Review of an antibody Fv designed against a BON domain-containing protein

The target is a BON domain-containing protein from the Terrabacteria group.

Target sequence: MPLEDKQTRRLVEREVAKHPIDSSLMTVAVINGVAYLGGRAGPLRGALGRGVDVKRELGLIAEAVSQLRGIQDVVNDVQLGL

Starting Fv, numbered sequentially along each chain: VH: QVQLVQSGAEVKKPGSSVKVSCKASGGTRGAYAISWVRQAPGQGLEWMGWIIPILGITNYAQKFQGRVIITADESSNTAYMELNSLKSEDTAVYYCAKDPGGGGGRKVYSLNDGLEIWGQGTMVTVSS VL: DIVLTQTPLSLPVSLGDQASISCRSSQSLEDIFGNNALHWYLQKPGQSPKLLIYKASNRASGVPDRFSGSGSGTDFTLKISRVEAEDLGVYFCSQNLQVSLYTFGAGTKLELK

This is the structural model for those sequences.
Amino acid sequence: MPLEDKQTRRLVEREVAKHPIDSSLMTVAVINGVAYLGGRAGPLRGALGRGVDVKRELGLIAEAVSQLRGIQDVVNDVQLGL
Amino acid sequence: QVQLVQSGAEVKKPGSSVKVSCKASGGTRGAYAISWVRQAPGQGLEWMGWIIPILGITNYAQKFQGRVIITADESSNTAYMELNSLKSEDTAVYYCAKDPGGGGGRKVYSLNDGLEIWGQGTMVTVSS
Amino acid sequence: DIVLTQTPLSLPVSLGDQASISCRSSQSLEDIFGNNALHWYLQKPGQSPKLLIYKASNRASGVPDRFSGSGSGTDFTLKISRVEAEDLGVYFCSQNLQVSLYTFGAGTKLELK
Repeated sequence: MPLEDKQTRRLVEREVAKHPIDSSLMTVAVINGVAYLGGRAGPLRGALGRGVDVKRELGLIAEAVSQLRGIQDVVNDVQLGL
Repeated sequence: QVQLVQSGAEVKKPGSSVKVSCKASGGTRGAYAISWVRQAPGQGLEWMGWIIPILGITNYAQKFQGRVIITADESSNTAYMELNSLKSEDTAVYYCAKDPGGGGGRKVYSLNDGLEIWGQGTMVTVSS
Repeated sequence: DIVLTQTPLSLPVSLGDQASISCRSSQSLEDIFGNNALHWYLQKPGQSPKLLIYKASNRASGVPDRFSGSGSGTDFTLKISRVEAEDLGVYFCSQNLQVSLYTFGAGTKLELK
């Protein structure tokens, strides 16, 4: 059974939360320096989501997560749509 | 040079199970997926699911949910596909296949690469 | 599910002909980095599939430059500029946008007239 790095997972979750998307259905795991981003993401409701390209934001998230200390690789398995 | 070597052909009765192994020879590093794909005689390719061995995360095609179990033993570089409750329509060649994965300077891997390395295939015949 | 439709299903050729195979997707295959998650394989009789083209237009290692892939979004094409005997077999397109599901086209059999 791979051991999850819960401390680094929280850093990844904090990074995801900085972005203007609905990430409430995303899943995050960090194991052996590999971050897994899964689940689903979509636009925020109302004015907060206006003009936001969720696909582009997920790319920015994956790149930002790849730059966090303790992250060697990022696996992006996030689906669009809630 | 990575190679995937699968276990030998099997003949099974309906209602039984089969477990096919897929051993990666040669070094693998970083996150990658091993997919299982089957091909019934004279037919096309059908994806069954994948595992990312370093993470232990699996994803199964909806058609096989509840009947397929994909596992990996990282210490032996071997993945397994177990298909339960076999029926005659499960007669097929079963392939394992690997994508190139992450590493080598690429930090973000979206698992949307092609399957670059394929095993030789394992014929599973289900008959009474 | 994302459906891939290949045309034609059978393509009779003479050696030296140019061949063209179409794969159309029920949805866009563009990923979050702008790559198209569409791949082409050749399966020769009695063999495992072999990757020819990945991400629409990139030749896999060892694939001759007579093979080329093109297209984006929903419409993709594999071309062979000069068919050789070793090119005969069944060609499949596949997609794996966002990892959740691989699907394959039904295949195109490239065969001698």

All structures and binding outcomes here are computed predictions, with nothing measured.

The first variant is VL I32M, in CDR-L1, where Ile32 rests against target helix residues Lys55 and Leu58. When it is introduced into the starting design, predicted binding holds steady, and the start remains the running best. Methionine meets the same residues, which suggests that either hydrophobic side chain can cover this patch.

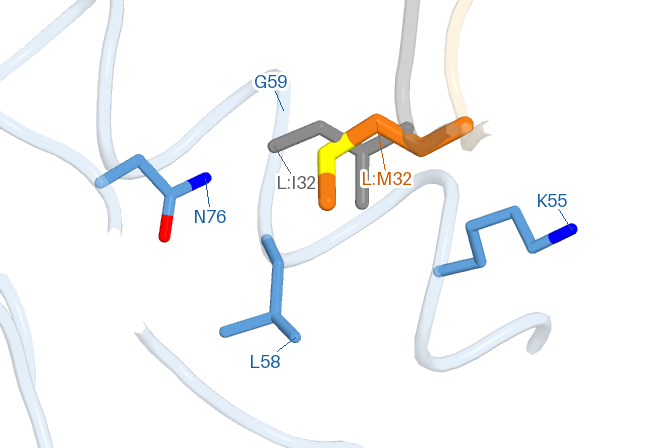
VL I32M beside target Lys55 and Leu58, with the old side chain gray, the new one orange and target residues blue. These views use one predicted model apiece and draw its polar contacts as dashes; the text follows the consensus of the predictions, so the two can differ.

VH L55Y changes a CDR-H2 leucine that lies on target strand residues Ile31, Val34 and Tyr36. Predicted target engagement is greatly reduced relative to the running best, so leucine stays. The variant cannot be placed reliably on the target, leaving its contacts unknown. A rigid phenol ring may be too bulky here.

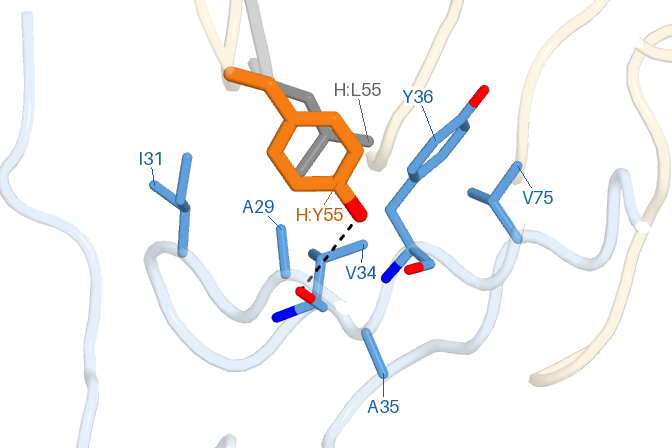
VH L55Y with target Ala29, Ile31, Val34 and Tyr36.

VH L55I replaces the same leucine, on target Ile31, Val34 and Tyr36, with its isomer. The prediction is an improvement, and this variant becomes the running best. Ile55 keeps those partners, while neighboring VH Ile54 gains a backbone hydrogen bond to target Asn32. Branching closer to the backbone may settle the loop without adding bulk.

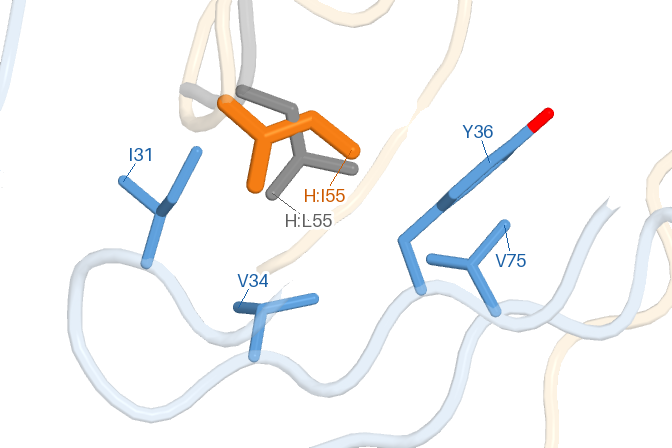
VH L55I with target Ile31, Val34 and Tyr36.

VH I54V + G56A alters the flanking positions. Ile54 contacts target Asn32 and Val34, and Gly56 only grazes target Met1. Predicted affinity after the pair is essentially unchanged, and neither mutation is kept. Val54 preserves the packing and the backbone bond to target Asn32, while Ala56 reaches target Pro2. Losing a methyl group here and adding one there seems tolerable, although the effects could cancel.

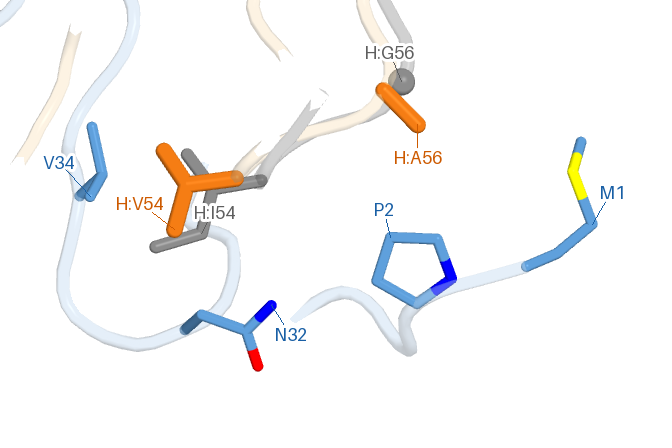
VH I54V + G56A with target Met1, Pro2, Asn32 and Val34.

VH I55L + Y109L restores leucine on the target's Ile31, Val34 and Tyr36 patch and changes CDR-H3 Tyr109, which leans on target Val75 and pairs its backbone with target Val74 and Asn76. With both mutations, modeled binding comes out far weaker than for the running best, and they are dropped. The leucines retain those contacts, VH Ala31 gains a backbone hydrogen bond to target Asp73, and VL Glu30 forms a salt bridge with target Lys55. The contacts therefore do not explain the loss. Undoing the earlier gain probably contributes, and removing the aromatic ring may add to it.

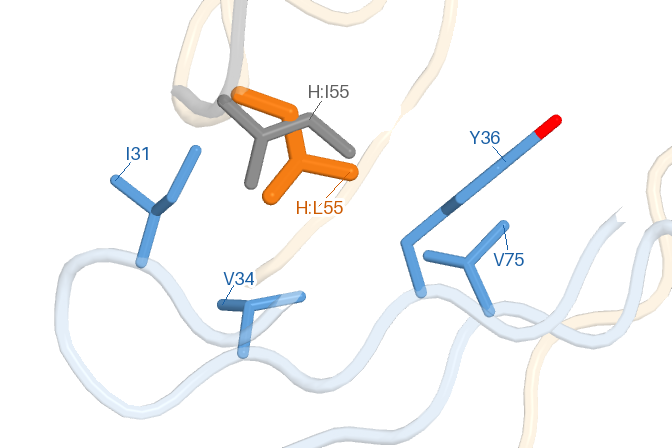
VH I55L with target Ile31, Val34 and Tyr36.

VL V99G removes a CDR-L3 side chain that only brushes target Asp77 and Gln79 in the running best. The thing to know about this mutation is that it strengthens the predicted interaction, so it is carried forward. Gly99 has just marginal contact with target Asp77, and no new interaction accounts for the gain. Glycine may relieve crowding or allow a backbone shape that valine resists.

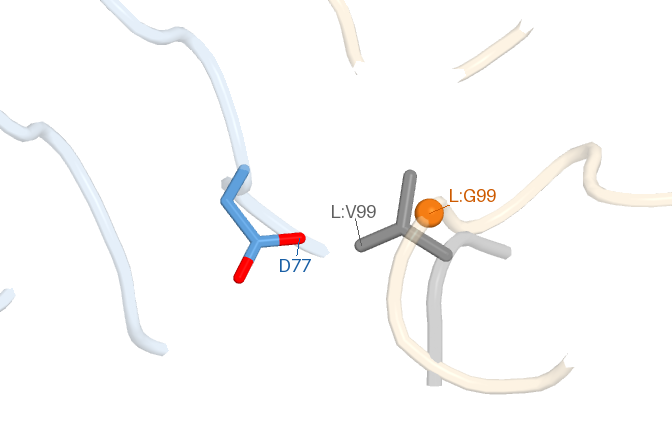
VL V99G with target Asp77.

VH A31M + V108S changes CDR-H1 Ala31, at the fringe of target Val34, Asp73 and Val75, and CDR-H3 Val108, which sits against target helix residue Ala62. When the pair enters the running best, predicted binding declines sharply, and it is discarded. No dependable bound arrangement emerges. Methionine could crowd the strands, or serine could give up a useful nonpolar contact, but the effects cannot be separated.

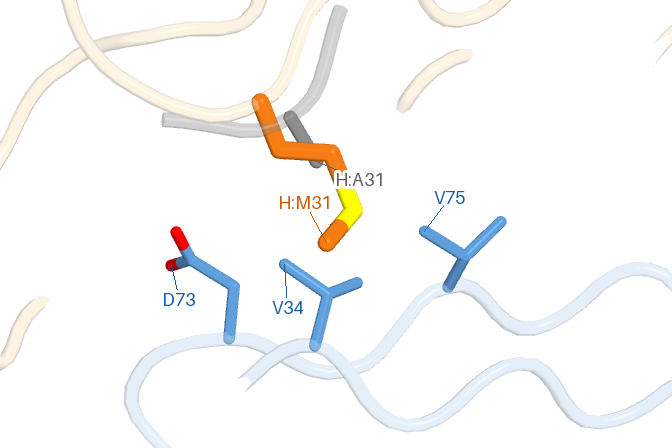
VH A31M with target Val34, Asp73 and Val75, the variant laid onto the earlier design's pose.

VL E30F replaces a CDR-L1 glutamate that at this stage makes only glancing contact with target Lys55. Computed engagement is comparable to the running best, so Glu30 stays. Phe30 is similarly peripheral, while VH Ala31 now meets target Val34 and VH Trp50 meets target Asp77. The negative charge appears dispensable in this setting.

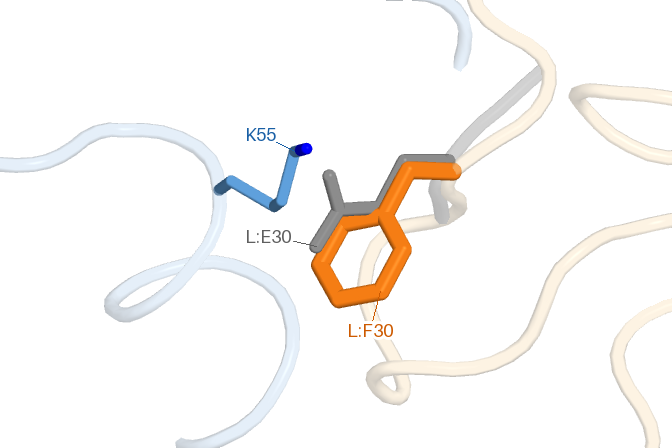
VL E30F with target Lys55.

VH I57L + L111S changes Ile57, which contacts target Tyr36, and Leu111, which covers target Val75 and Asp77. In the model this is a large setback, and neither mutation is retained. Leu57 still meets target Tyr36. Ser111 hydrogen-bonds to target Asp77 through backbone and side chain, and VH Ser110 gains bonds to target Asn76 and Asp77. However, position 111 no longer covers target Val75, and VL Ile32 loses target Lys55. Hydrogen bonds that compete with water may be a poor exchange for nonpolar packing, though I57L could share the blame.

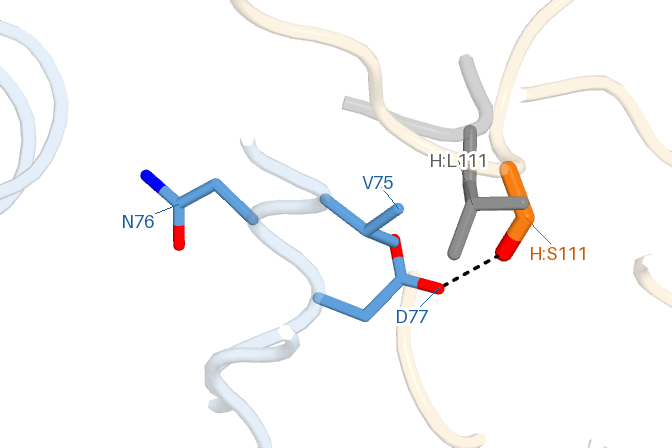
VH L111S with target Val75, Asn76 and Asp77.

VH K107N + S110L changes Lys107, whose backbone pairs with that of target Val74, and Ser110, which skims target Asn76. Predicted affinity after these mutations is reduced, so the running best stands. Asn107 keeps the backbone bond, Leu110 settles against target Asn76, and other binder residues gain contacts with target Tyr36, Asp73 and Asp77. These additions do not explain the decline. The lost charge or a leucine in polar surroundings might be responsible.

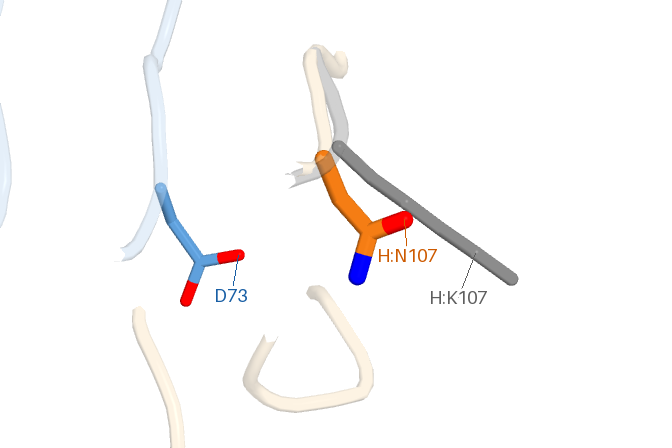
VH K107N with target Asp73.

VH R106V replaces an arginine that hydrogen-bonds to the backbone of target Ser66, Leu68 and Ile71, and meets target Gln72 through both packing and backbone pairing. With valine, predicted binding comes out about equal to the running best, and Arg106 stays. Val106 only grazes target Asp73, while VH Lys107 takes up packing against target Gln72. That may compensate, or the arginine's bonds may scarcely repay the cost of immobilizing a long, well-hydrated side chain.

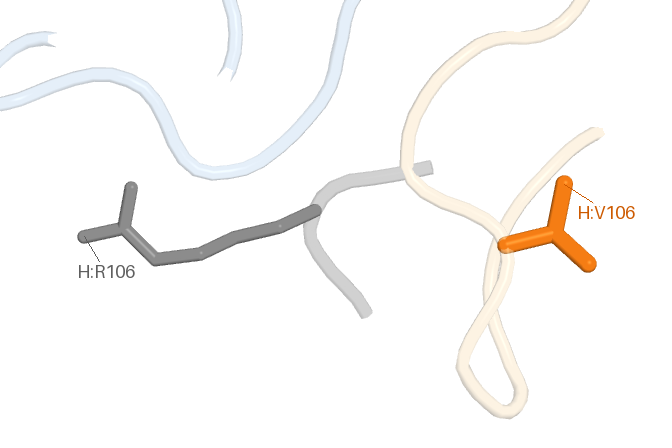
VH R106V, the old binder laid onto the new pose, with no target residue close enough to draw.

VH A31V + VL S100Y enlarges residues with only faint contacts: VH Ala31 near target Val34, Asp73 and Val75, and VL Ser100 near target Asp77 and Gln79. The pair strengthens the modeled interaction and joins the running best. VH Val31 fits against target Val34 and Asp73, VL Tyr100 lies against target Gln79, and VL Gly99 gains backbone hydrogen bonds to target Asp77 and Gln79. Both side chains plausibly fill unused space, but neither can be credited alone.

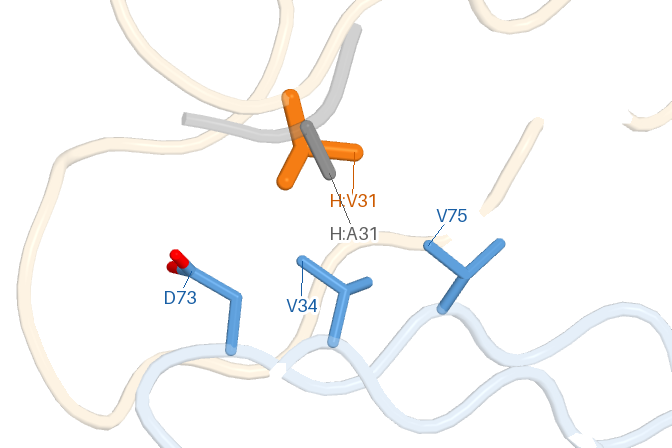
VH A31V with target Val34, Asp73 and Val75.

VH I55F + VL Y100L changes the isoleucine on target Ile31, Val34 and Tyr36, and the tyrosine on target Gln79. When these are introduced, predicted binding declines, and both are set aside. VH Phe55 extends its contacts to target Ala29, but VH Ile54 loses its bond to target Asn32, VH Val31 loses target Asp73, and VH Leu111 loses target Asp77. VL Leu100 finds no lasting contact. The phenyl ring may displace its neighbors, and losing the tyrosine contact may also matter.

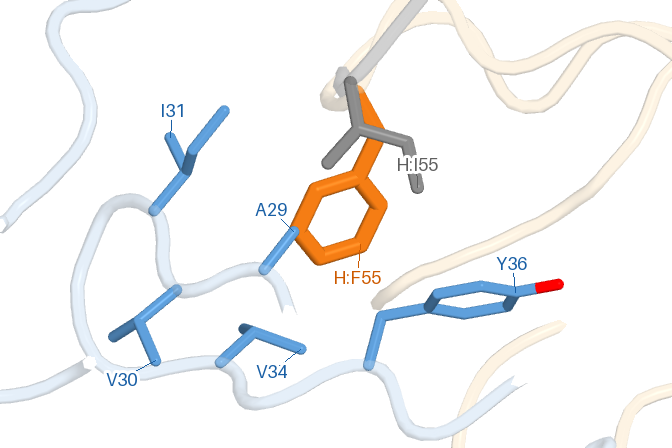
VH I55F with target Ala29, Ile31, Val34 and Tyr36, the old binder laid onto the new pose.

VL G99Y replaces the glycine whose backbone bonds to target Asp77 and Gln79. Predicted engagement is reduced relative to the running best, so glycine stays. Tyr99 merely brushes those residues, without the hydrogen bonds. VL Tyr100 loses target Gln79 and VH Leu111 loses target Asp77, although CDR-H3 gains contacts with target Asp73 and Val74. Together with the earlier valine result, this suggests that a side chain here hinders the loop's close approach.

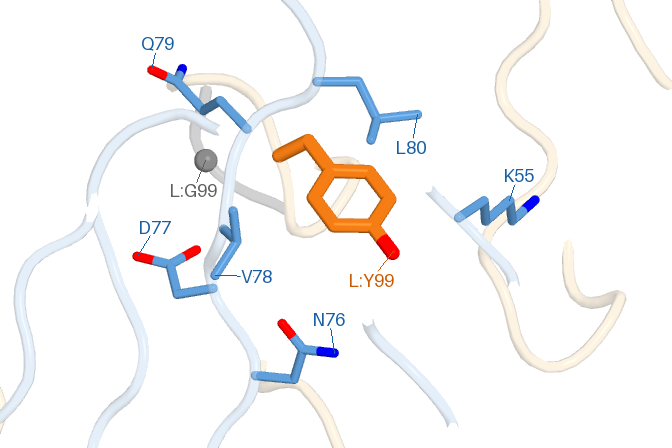
VL G99Y with target Lys55, Asn76, Asp77 and Gln79.

VH K107I + VL D31Q changes the lysine paired by its backbone with target Val74 and an aspartate at the edge of target Lys55. The computed result is a large setback, and the pair is dropped. VH Ile107 keeps the backbone bond, while VL Gln31 has no persistent partner. Despite gains elsewhere, VL Ile32 loses target Leu58, VL Gly99 its bond to target Asp77, and VL Tyr100 its contact with target Gln79. VL seems to sit less well, perhaps because one or both charges help position the loops.

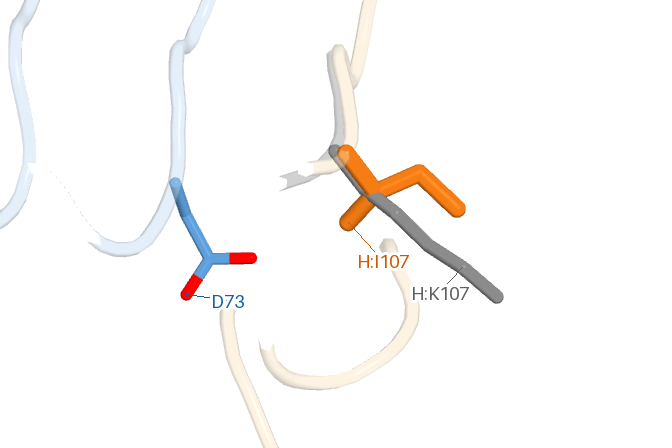
VH K107I with target Asp73.

VH I55Y puts tyrosine in place of the isoleucine on target Ile31, Val34 and Tyr36. Expected affinity after this mutation is greatly reduced, and Ile55 stays. Tyr55 touches target Ala29, Ile31 and Tyr36 but leaves Val34. As in the phenylalanine variant, VH Ile54 loses its bond to target Asn32, VH Val31 loses target Asp73, and VH Leu111 loses target Asp77. New contacts along target Asp73 to Val75 do not compensate, supporting the inference that a ring shifts the binder into a poorer fit.

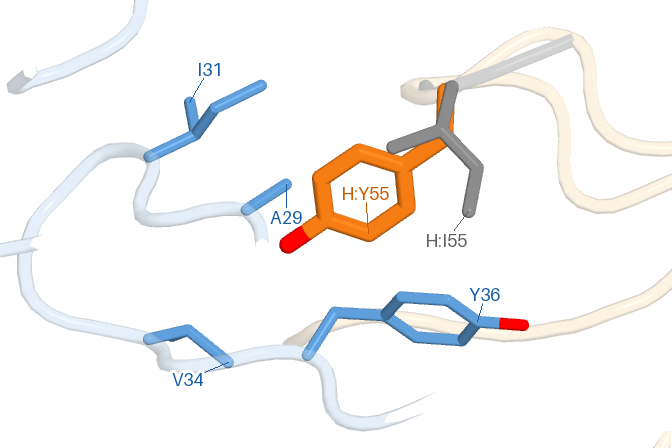
VH I55Y with target Ala29, Ile31, Val34 and Tyr36, the old binder laid onto the new pose.

VH R106W + VL G99A changes the arginine, now lying along target Ser66 and Gln67 and backbone-paired with target Gln72, and the glycine bonded to target Asp77 and Gln79. With this pair, predicted binding comes out far weaker, and the running best stands. VH Trp106 makes no stable contact, VL Ala99 only skims target Asp77, and VH Leu111 loses that same residue. Since valine is tolerated at VH 106, losing arginine is unlikely to be the whole cause. Tryptophan's bulk, alanine's methyl group or both may interfere.

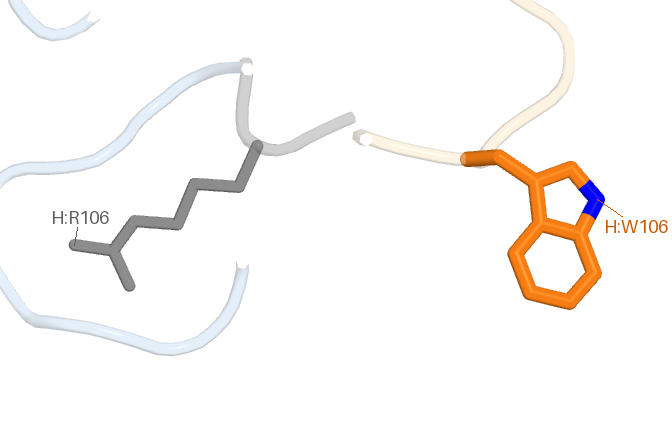
VH R106W, the old binder laid onto the new pose, with no target residue close enough to draw.

VH L111I + VL G99N changes the leucine over target Val75 and Asp77, along with the glycine bonded to target Asp77 and Gln79. Together they weaken the predicted interaction and are not kept. VH Ile111 has no consistent target contact, and VL Asn99 hydrogen-bonds to target Asp77 in place of glycine's backbone bonds. Altered branching may spoil the leucine's fit, and asparagine may constrain CDR-L3, but their shares are unresolved.

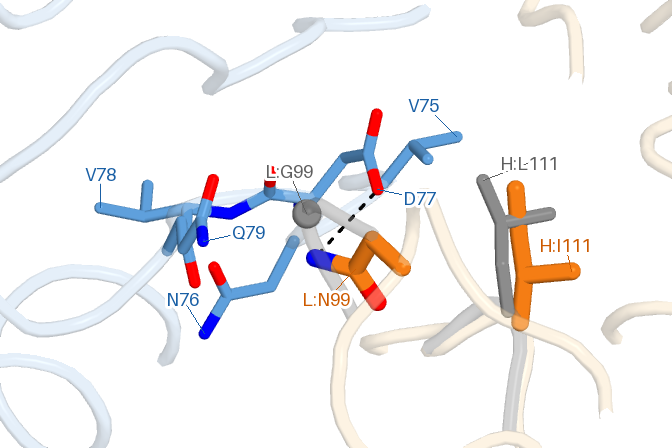
VH L111I + VL G99N with target Val75, Asn76, Asp77 and Gln79.

The best design overall carries VH A31V + VH L55I + VL V99G + VL S100Y. It is predicted to bind far better than the start, and its interface is modeled with confidence.

Final sequence: VH: QVQLVQSGAEVKKPGSSVKVSCKASGGTRGVYAISWVRQAPGQGLEWMGWIIPIIGITNYAQKFQGRVIITADESSNTAYMELNSLKSEDTAVYYCAKDPGGGGGRKVYSLNDGLEIWGQGTMVTVSS VL: DIVLTQTPLSLPVSLGDQASISCRSSQSLEDIFGNNALHWYLQKPGQSPKLLIYKASNRASGVPDRFSGSGSGTDFTLKISRVEAEDLGVYFCSQNLQGYLYTFGAGTKLELK

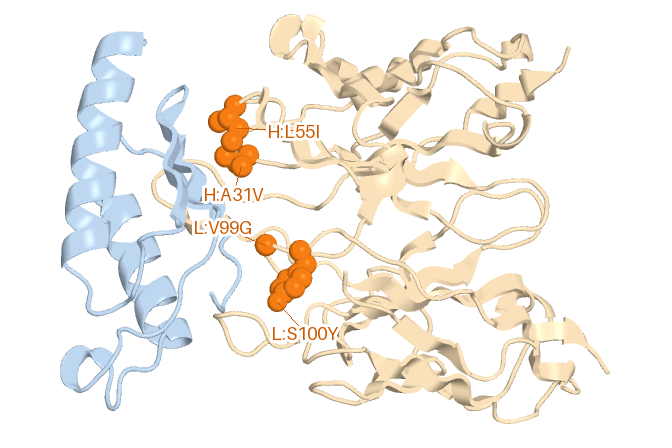
The whole final complex, with the target pale blue, the binder pale orange and side chains that differ from the start as orange spheres.

The predictions favor compact hydrophobic side chains over the target's strand residues Ile31, Val34 and Tyr36, supplied by VH Ile54, Ile55 and Ile57. The clearest preference is at VH 55, where isoleucine beats leucine and tyrosine is strongly disfavored. CDR-H3 runs along target Gln72 to Asn76, held by the backbones of VH Arg106, Lys107 and Tyr109, with VH Val108 on target Ala62 and VH Leu111 on target Val75 and Asp77. Keeping lysine at VH 107, valine at 108, tyrosine at 109 and leucine at 111 is prudent, although that evidence comes only from paired mutations.

At the target's Asp77 to Gln79 loop, the predictions favor glycine at VL 99, whose backbone can make the hydrogen bonds. Tyrosine beside it at VL 100 and valine at VH 31 are favored as a pair. VL 32 accepts isoleucine or methionine against target Lys55 and Leu58, and there is some latitude at VL 30 and VH 106, where phenylalanine and valine respectively are neutral.

The models argue against aromatic rings at VH 55, side chains at VL 99 and, less certainly, serine in place of the hydrophobic CDR-H3 residues. Extra hydrogen bonds alone are no assurance of better predicted binding, which appears to depend more on snug nonpolar packing and a close backbone approach.